Side-chain changes in a minibinder against a bacterial polyketide cyclase

This site on a bacterial polyketide cyclase posed a problem of mixed chemistry. Greasy leucine, proline and methionine side chains, spread over loops and a helix, lay beside arginines and an asparagine, groups that are costly to take out of water unless they find polar partners.

Target sequence: MKSYEVHRHIEAEPAVVWAALTDSDRLIAADTGIQRIDGRMELGDTFTLWSEAVPGRGFKTRVTLREAPLRMVWEGGLPAGLFRGVRSFTLTPSAGGTDFVMREEFTGPMLALIWRNMPDLQPHFDTFAEGLGRTTEATR

Starting binder, 77 residues: SYKKEAAETYKAIKEFYAAVGKVQKAYGQKVKEEPTEANKKKAKDDSKEMLDEMDYLKAQSKKNLGEAYKKEKAENN

Predicted structure:
Amino acid sequence: MKSYEVHRHIEAEPAVVWAALTDSDRLIAADTGIQRIDGRMELGDTFTLWSEAVPGRGFKTRVTLREAPLRMVWEGGLPAGLFRGVRSFTLTPSAGGTDFVMREEFTGPMLALIWRNMPDLQPHFDTFAEGLGRTTEATR
Amino acid sequence: SYKKEAAETYKAIKEFYAAVGKVQKAYGQKVKEEPTEANKKKAKDDSKEMLDEMDYLKAQSKKNLGEAYKKEKAENN
């Protein structure tokens, strides 16, 4: 298993952070690194995601958990479990706002080949958290 | 080294092809047992997705190996 994770304290309440996190147009307009989202982010929905991490490639993703305003999970990868990415968003109330965690775990028999050909996603995770924080803190 | 990275990459690509072949065979068996239009479409669409990823990874691996070769050659001068 391989993974990436980012933590950020955001000076906005969980419901405010959640509204931005689940608003595709807002994510795209903020400096989160998200370039395009085709589809809806409702439970069970599939959408396609383009980001600055891998320009020019869309990644099909499904929302497998959505518990507003605290938690959402996206699952992507290849058919038949050849490669699986599970991205989780966790919003925990804390003093002065929200402790935000975004984590993605990668599994599957093709992980070794895919991982060696992936860019380092940590800066893109960092950018996502920073952009989400700025856009939500600006509306307080 | 370049030789080690090339061997590992070739092995991983070979394993990917083998894994895709097993999945395609399983989808074919499912269609044979339950020849619905949904099963036929899933088999076709999923096979295309896997093959497109194979093509992408082959291209990226070739690029990465080329960079590794150039780096090793520069270090030996």

The binder met the site with two helices. Each mutant was built on the best design so far, called the reference, and compared with it. All structures and effects on binding were computed, not measured.

The first mutant changed G to A at position 66, a spot in the binder's second helix with no lasting contact with the target. Alanine here, modelled on the target: a probable wash. A66 found no steady partner either, and the starting design remained the reference.

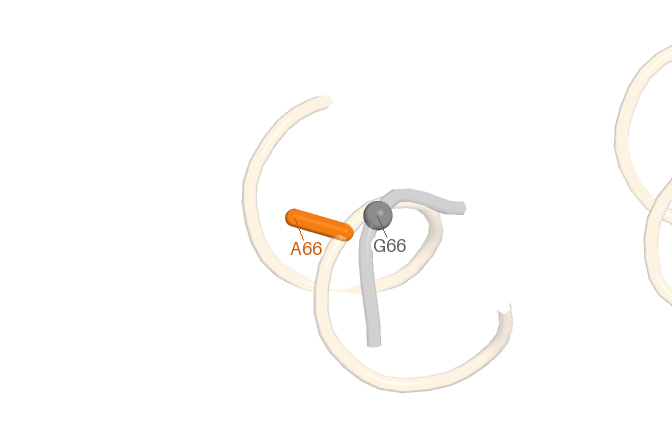
G to A at position 66, old side chain gray and new orange, with no target residue (otherwise blue) near enough to draw. Only one of the repeated predictions is pictured each time, with dashes for its possible hydrogen bonds; the text goes by what most predictions agree on, which may be fewer bonds.

V to W at position 23 was paired with Y to E at position 56. V23, in the first helix, had rested against target A80 and L82, and Y56, in the second, against target R57. As a result of the pair, predicted affinity decreased sharply. The binder could not be placed reliably, so crowding by tryptophan and loss of the tyrosine ring were only possible explanations.

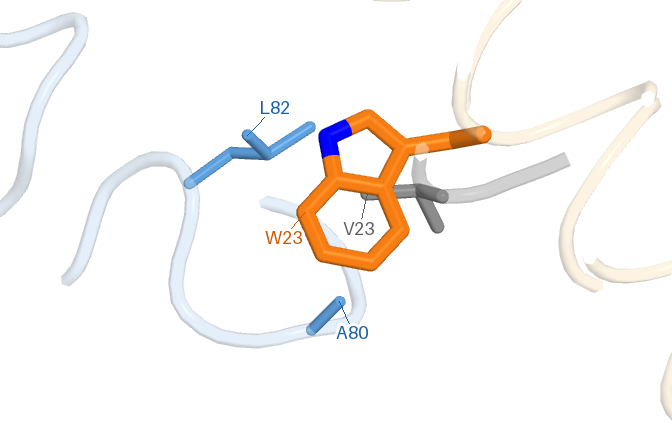
V to W at position 23, with target A80 and L82.

Another mutant combined A to E at position 19 with E to D at position 53. A19, in the first helix, had grazed target L82 and M110, while E53, in the second, formed a salt bridge with target R57 and leaned on target L78. The predicted consequence was greatly weakened binding. No dependable arrangement emerged. A charge beside greasy residues or the shorter reach of aspartate could have been responsible.

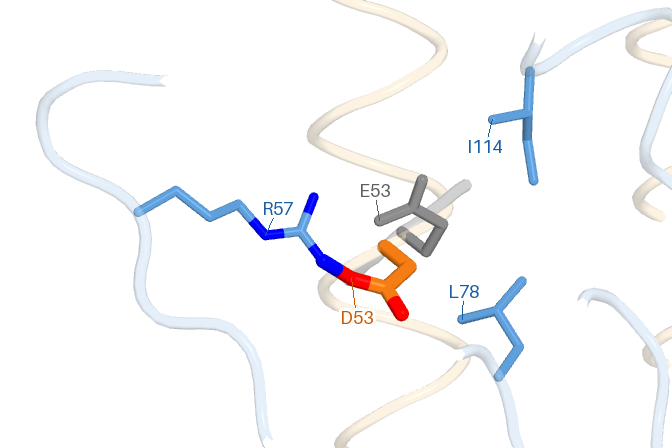
E to D at position 53, with target R57, L78 and I114.

In the second helix, E to R at position 49 came with Y to K at position 56. E49 had touched target P79, and Y56 target R57. This mutant, modelled in complex with the target, was seemingly a weaker binder. R49 kept its proline contact and hydrogen-bonded to the backbone of target G77, but K56 put positive charge beside target R57. Repulsion may have outweighed the gains.

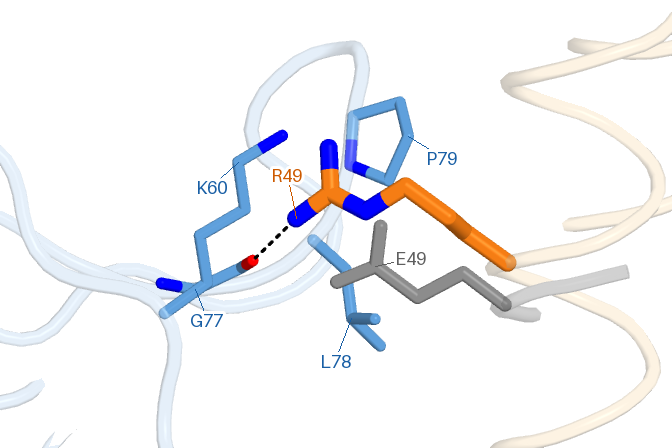
E to R at position 49, with target K60, G77, L78 and P79.

D to V at position 46 altered a second-helix residue lying against target P79. Valine here, modelled on the target: a probable impairment. V46 still met the proline, but binder V23 lost target L82 and binder Y56 picked up target V54, suggesting that the binder had shifted to a less favorable position.

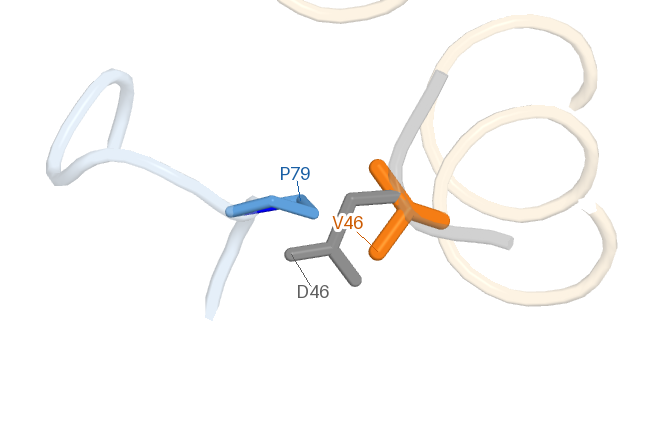
D to V at position 46, with target P79.

E to M at position 49 replaced another acid beside target P79. As a result of the change, predicted affinity held. M49 spread across target K60, L78 and P79, but the broader packing apparently offered no net advantage, and it was not kept.

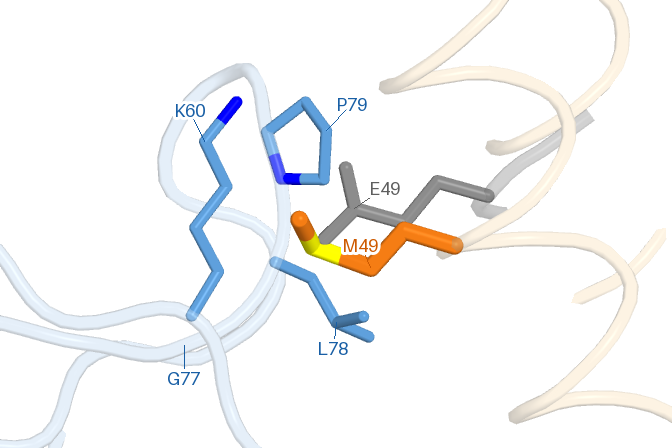
E to M at position 49, with target K60, G77, L78 and P79.

A to Y at position 12, in the first helix, accompanied D to I at position 46. A12 had sat against target L113, and D46 against target P79. The computed consequence was weakened binding. Y12 added target A112 and I46 kept the proline, but binder V23 again lost target L82. The echo of V46 hinted that beta-branched residues suited position 46 poorly, though the tyrosine could have contributed.

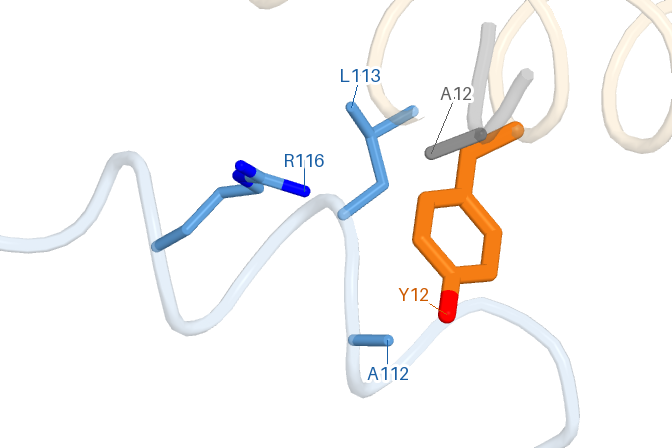
A to Y at position 12, with target A112, L113 and R116.

E to L at position 53 exchanged the acid that paired with target R57 and touched target L78. Modelled in the complex, the leucine mutant seemed a weaker binder. L53 touched both residues without a salt bridge, and binder I13, M50 and Q60 lost packing contacts. Nonpolar bulk apparently could not replace the charge pair.

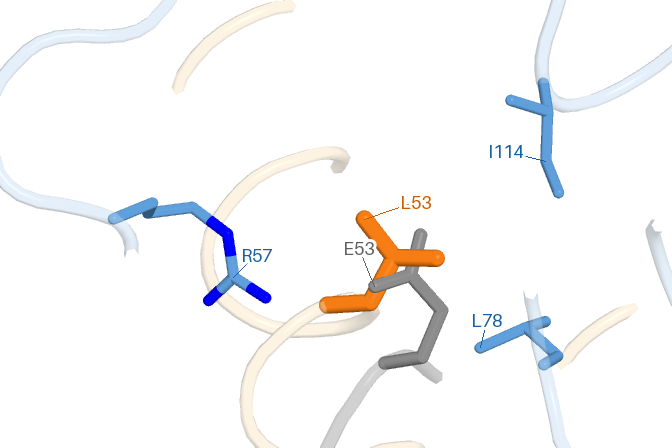
E to L at position 53, with target R57, L78 and I114.

L to T at position 57 and Q to W at position 60 were made together in the second helix. Binder L57 had nestled against target L113, I114 and N117, and Q60 against the same asparagine. This pair, modelled on the target: a probable impairment. The binder's placement was too uncertain for contacts to explain the loss.

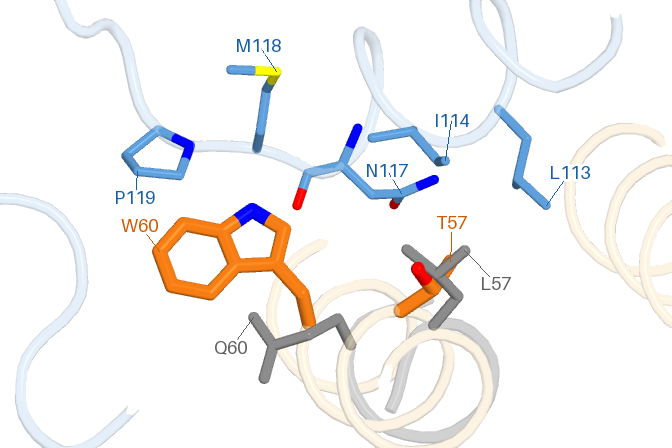
L to T at position 57 and Q to W at position 60, with target L113, I114 and N117.

E to R at position 8 joined E to R at position 53. E8, in the first helix, had made a salt bridge and a backbone hydrogen bond with target R116, while E53 paired with target R57. As a result of the reversals, predicted affinity decreased. Each new arginine lay near a target arginine, probably turning attraction into repulsion, although their separate costs were unknown.

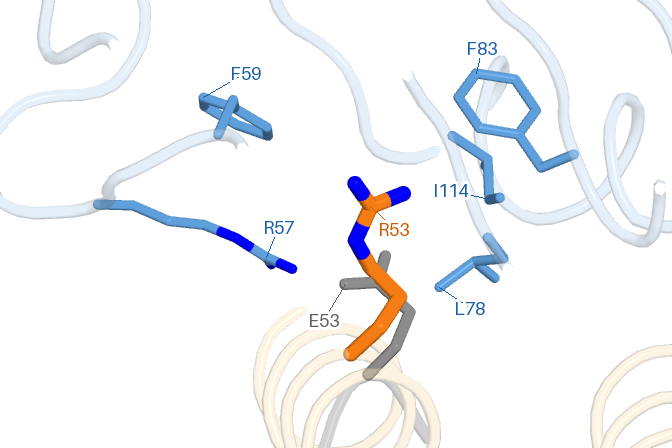
E to R at position 53, with target R57, F59, L78, F83 and I114.

A to E at position 12 was combined with L to M at position 57. A12 had touched target L113, and binder L57 target L113, I114 and N117. The predicted consequence was strengthened binding. E12 lay along target A112 and L113 and formed a salt bridge with target R116, while flexible M57 kept leucine's partners. The added charge pair was a plausible cause, but neither change was tested alone. Both entered the reference.

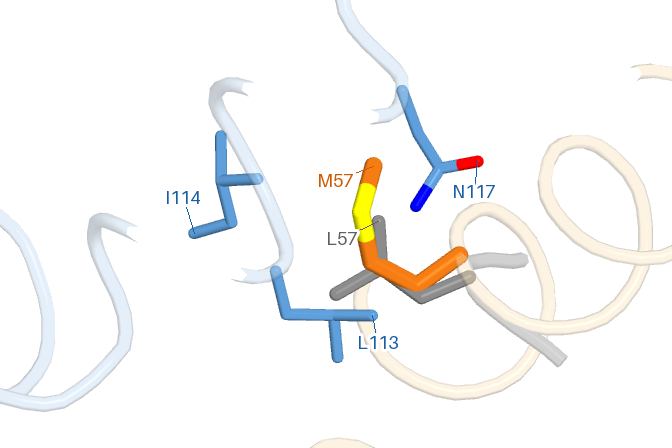
L to M at position 57, with target L113, I114 and N117.

F to L at position 16 replaced a first-helix ring that contacted target L78, M110 and L113. This mutant, modelled with the target, was seemingly a much weaker binder. L16 retained target M110 and L113 but no longer reached target L78. Its forked side chain may have fitted awkwardly, though the contacts did little to explain so large a drop.

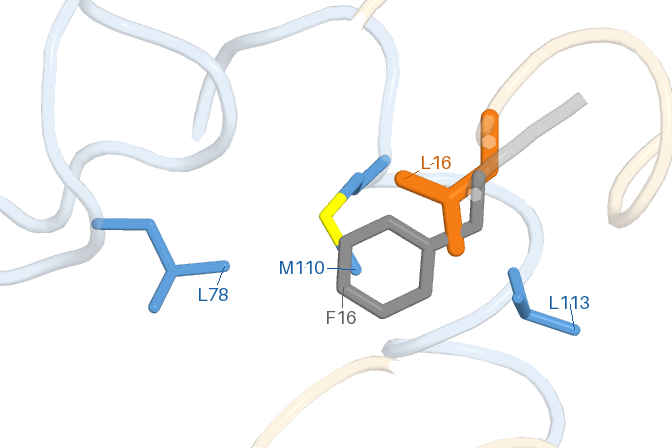
F to L at position 16, with target L78, M110 and L113.

E to P at position 49 changed a residue that, in the current reference, paired with target K60 and touched target P79. Proline here, modelled on the target: a probable impairment, and a large one. P49 only brushed target L78, and binder E12, I13 and S61 lost contacts. Since methionine had been tolerated, distortion of the helix by proline seemed a likelier cause than the missing charge.

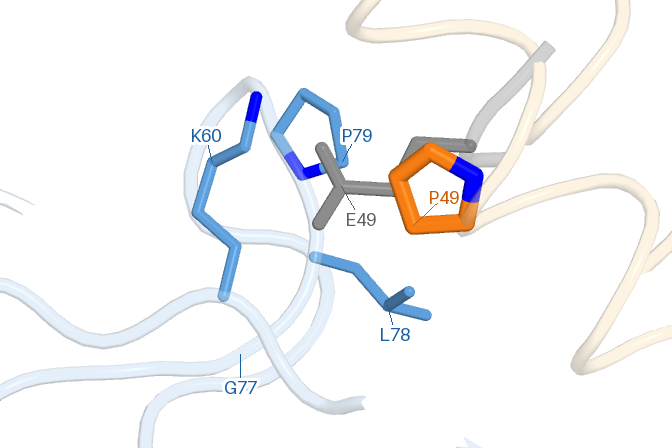
E to P at position 49, with target K60, G77, L78 and P79.

I to M at position 13 came with E to Q at position 53. I13, in the first helix, had leaned on target L113, and E53 on target R57 and L78. As a result of these changes, computed affinity decreased. M13 kept its partner, while Q53 offered target R57 a hydrogen bond in place of the salt bridge. This fitted a preference for charge at position 53, without excluding a cost from methionine.

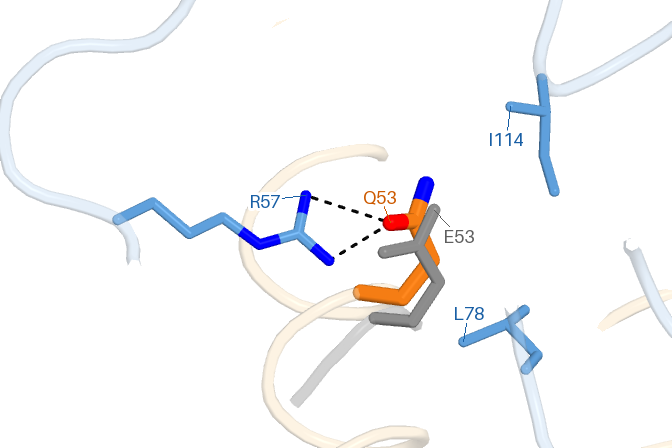
E to Q at position 53, with target R57, L78 and I114.

Q to N at position 60 shortened the amide resting on target N117. The predicted consequence was greatly weakened binding. N60 hydrogen-bonded to both the side chain and backbone of that residue, but binder N64 lost its own bond to it, and binder E8 lost its salt bridge with target R116. Satisfying the shorter amide may have pulled the wider interface out of alignment.

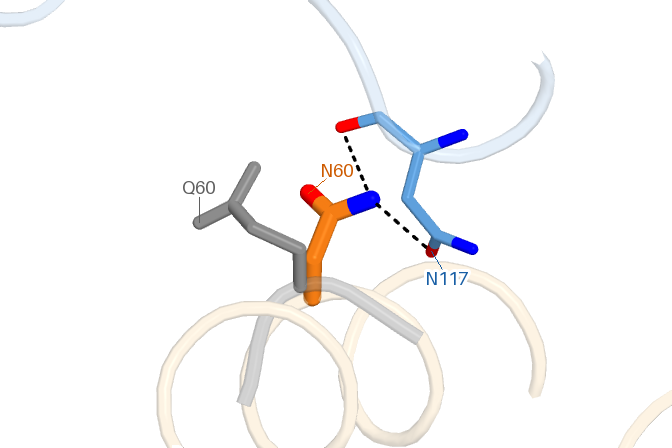
Q to N at position 60, with target N117.

V to I at position 20 enlarged a first-helix residue that just reached target L82. Modelled in the complex, the isoleucine mutant seemed a stronger binder, and it became the reference. I20 still only skimmed that leucine, so the contacts left the gain unexplained. Isoleucine's greater tendency to form a helix might have helped.

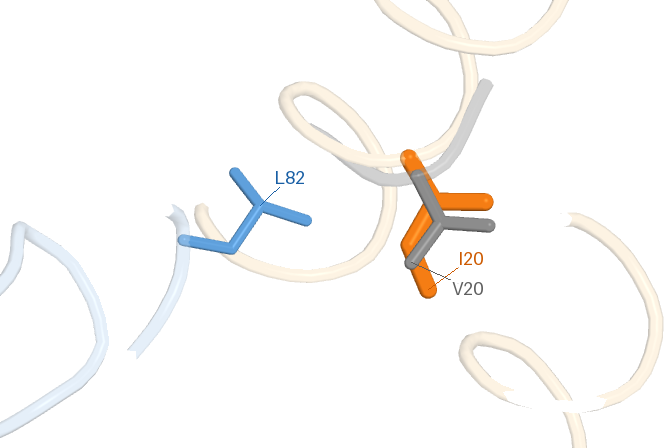
V to I at position 20, with target L82.

F to S at position 16 put a small polar residue where the ring had met target L78, M110 and L113. Serine here, modelled on the target: a probable improvement. S16 touched only target M110, but binder E5 gained a salt bridge with target R116, and binder A19 and I20 settled against target P109 and M110, respectively. Serine may have let the first helix seat itself in a way that bulkier leucine had not, although leucine was tested before I20 was present. S16 was carried forward.

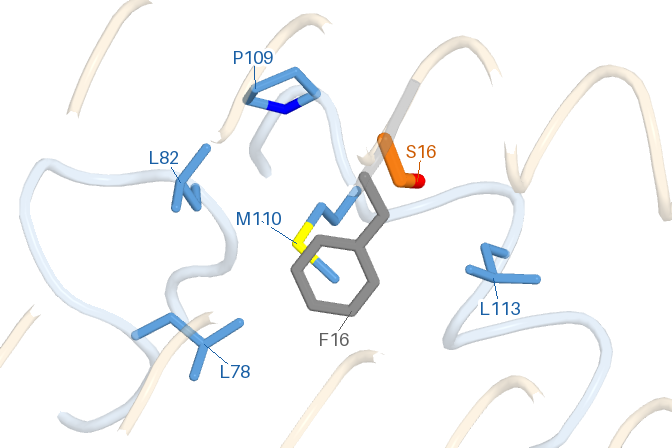
F to S at position 16, with target L78, L82, P109, M110 and L113.

Q to V at position 60 removed the amide lying against target N117. With this change, predicted affinity held. V60 still touched that asparagine, though binder M57 lost its packing there and binder S61 its backbone hydrogen bond. The amide at position 60 thus seemed dispensable, but the reference kept glutamine.

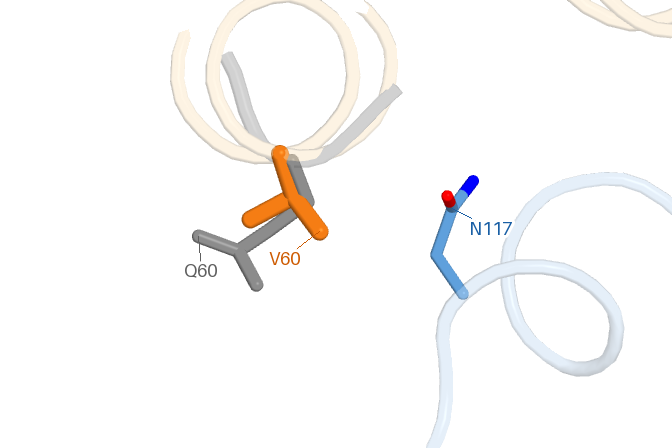
Q to V at position 60, with target N117.

M to L at position 50 changed a second-helix residue set against target P79 and L82. The computed consequence was preserved binding. L50 kept both partners and added target L78, suggesting that either nonpolar side chain served this loop. The reference retained methionine.

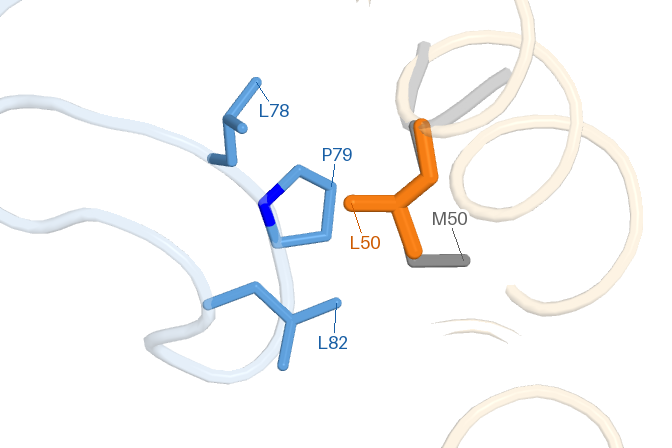
M to L at position 50, with target L78, P79 and L82.

The best design carried A to E at position 12, F to S at position 16, V to I at position 20 and L to M at position 57. It was predicted to bind far better than the start, with a confidently modelled interface.

Final sequence: SYKKEAAETYKEIKESYAAIGKVQKAYGQKVKEEPTEANKKKAKDDSKEMLDEMDYMKAQSKKNLGEAYKKEKAENN

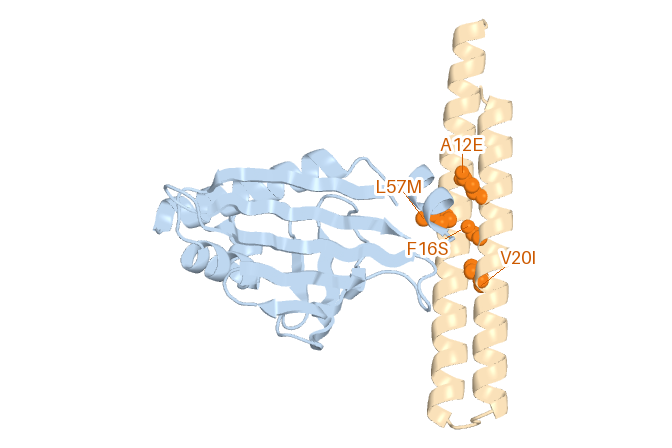
The whole final complex, target pale blue and binder pale orange, with side chains that differ from the start as orange spheres.

Overall, the predictions favored acids facing the target's arginines: binder E5, E8 and E12 around target R116, and binder E53 at target R57. Every mutant that replaced E53 fared worse. Between these charges, the favored design laid nonpolar I13, I20, M54 and M57 along the target helix bearing M110, L113 and I114, with binder V23 and M50 on the target loop from P79 to L82. Binder Y56 covered target R57, and binder S61 and N64 hydrogen-bonded to target N117.

With I20 present, the predictions preferred small serine to phenylalanine at binder position 16. They accepted glutamate or methionine at 49, methionine or leucine at 50, and glutamine or valine at 60. They disfavored leucine at 16, valine at 46, proline at 49 and asparagine at 60. On the less certain evidence of paired changes, they also argued against tryptophan at 23 or 60 and against positive charges beside the target's arginines.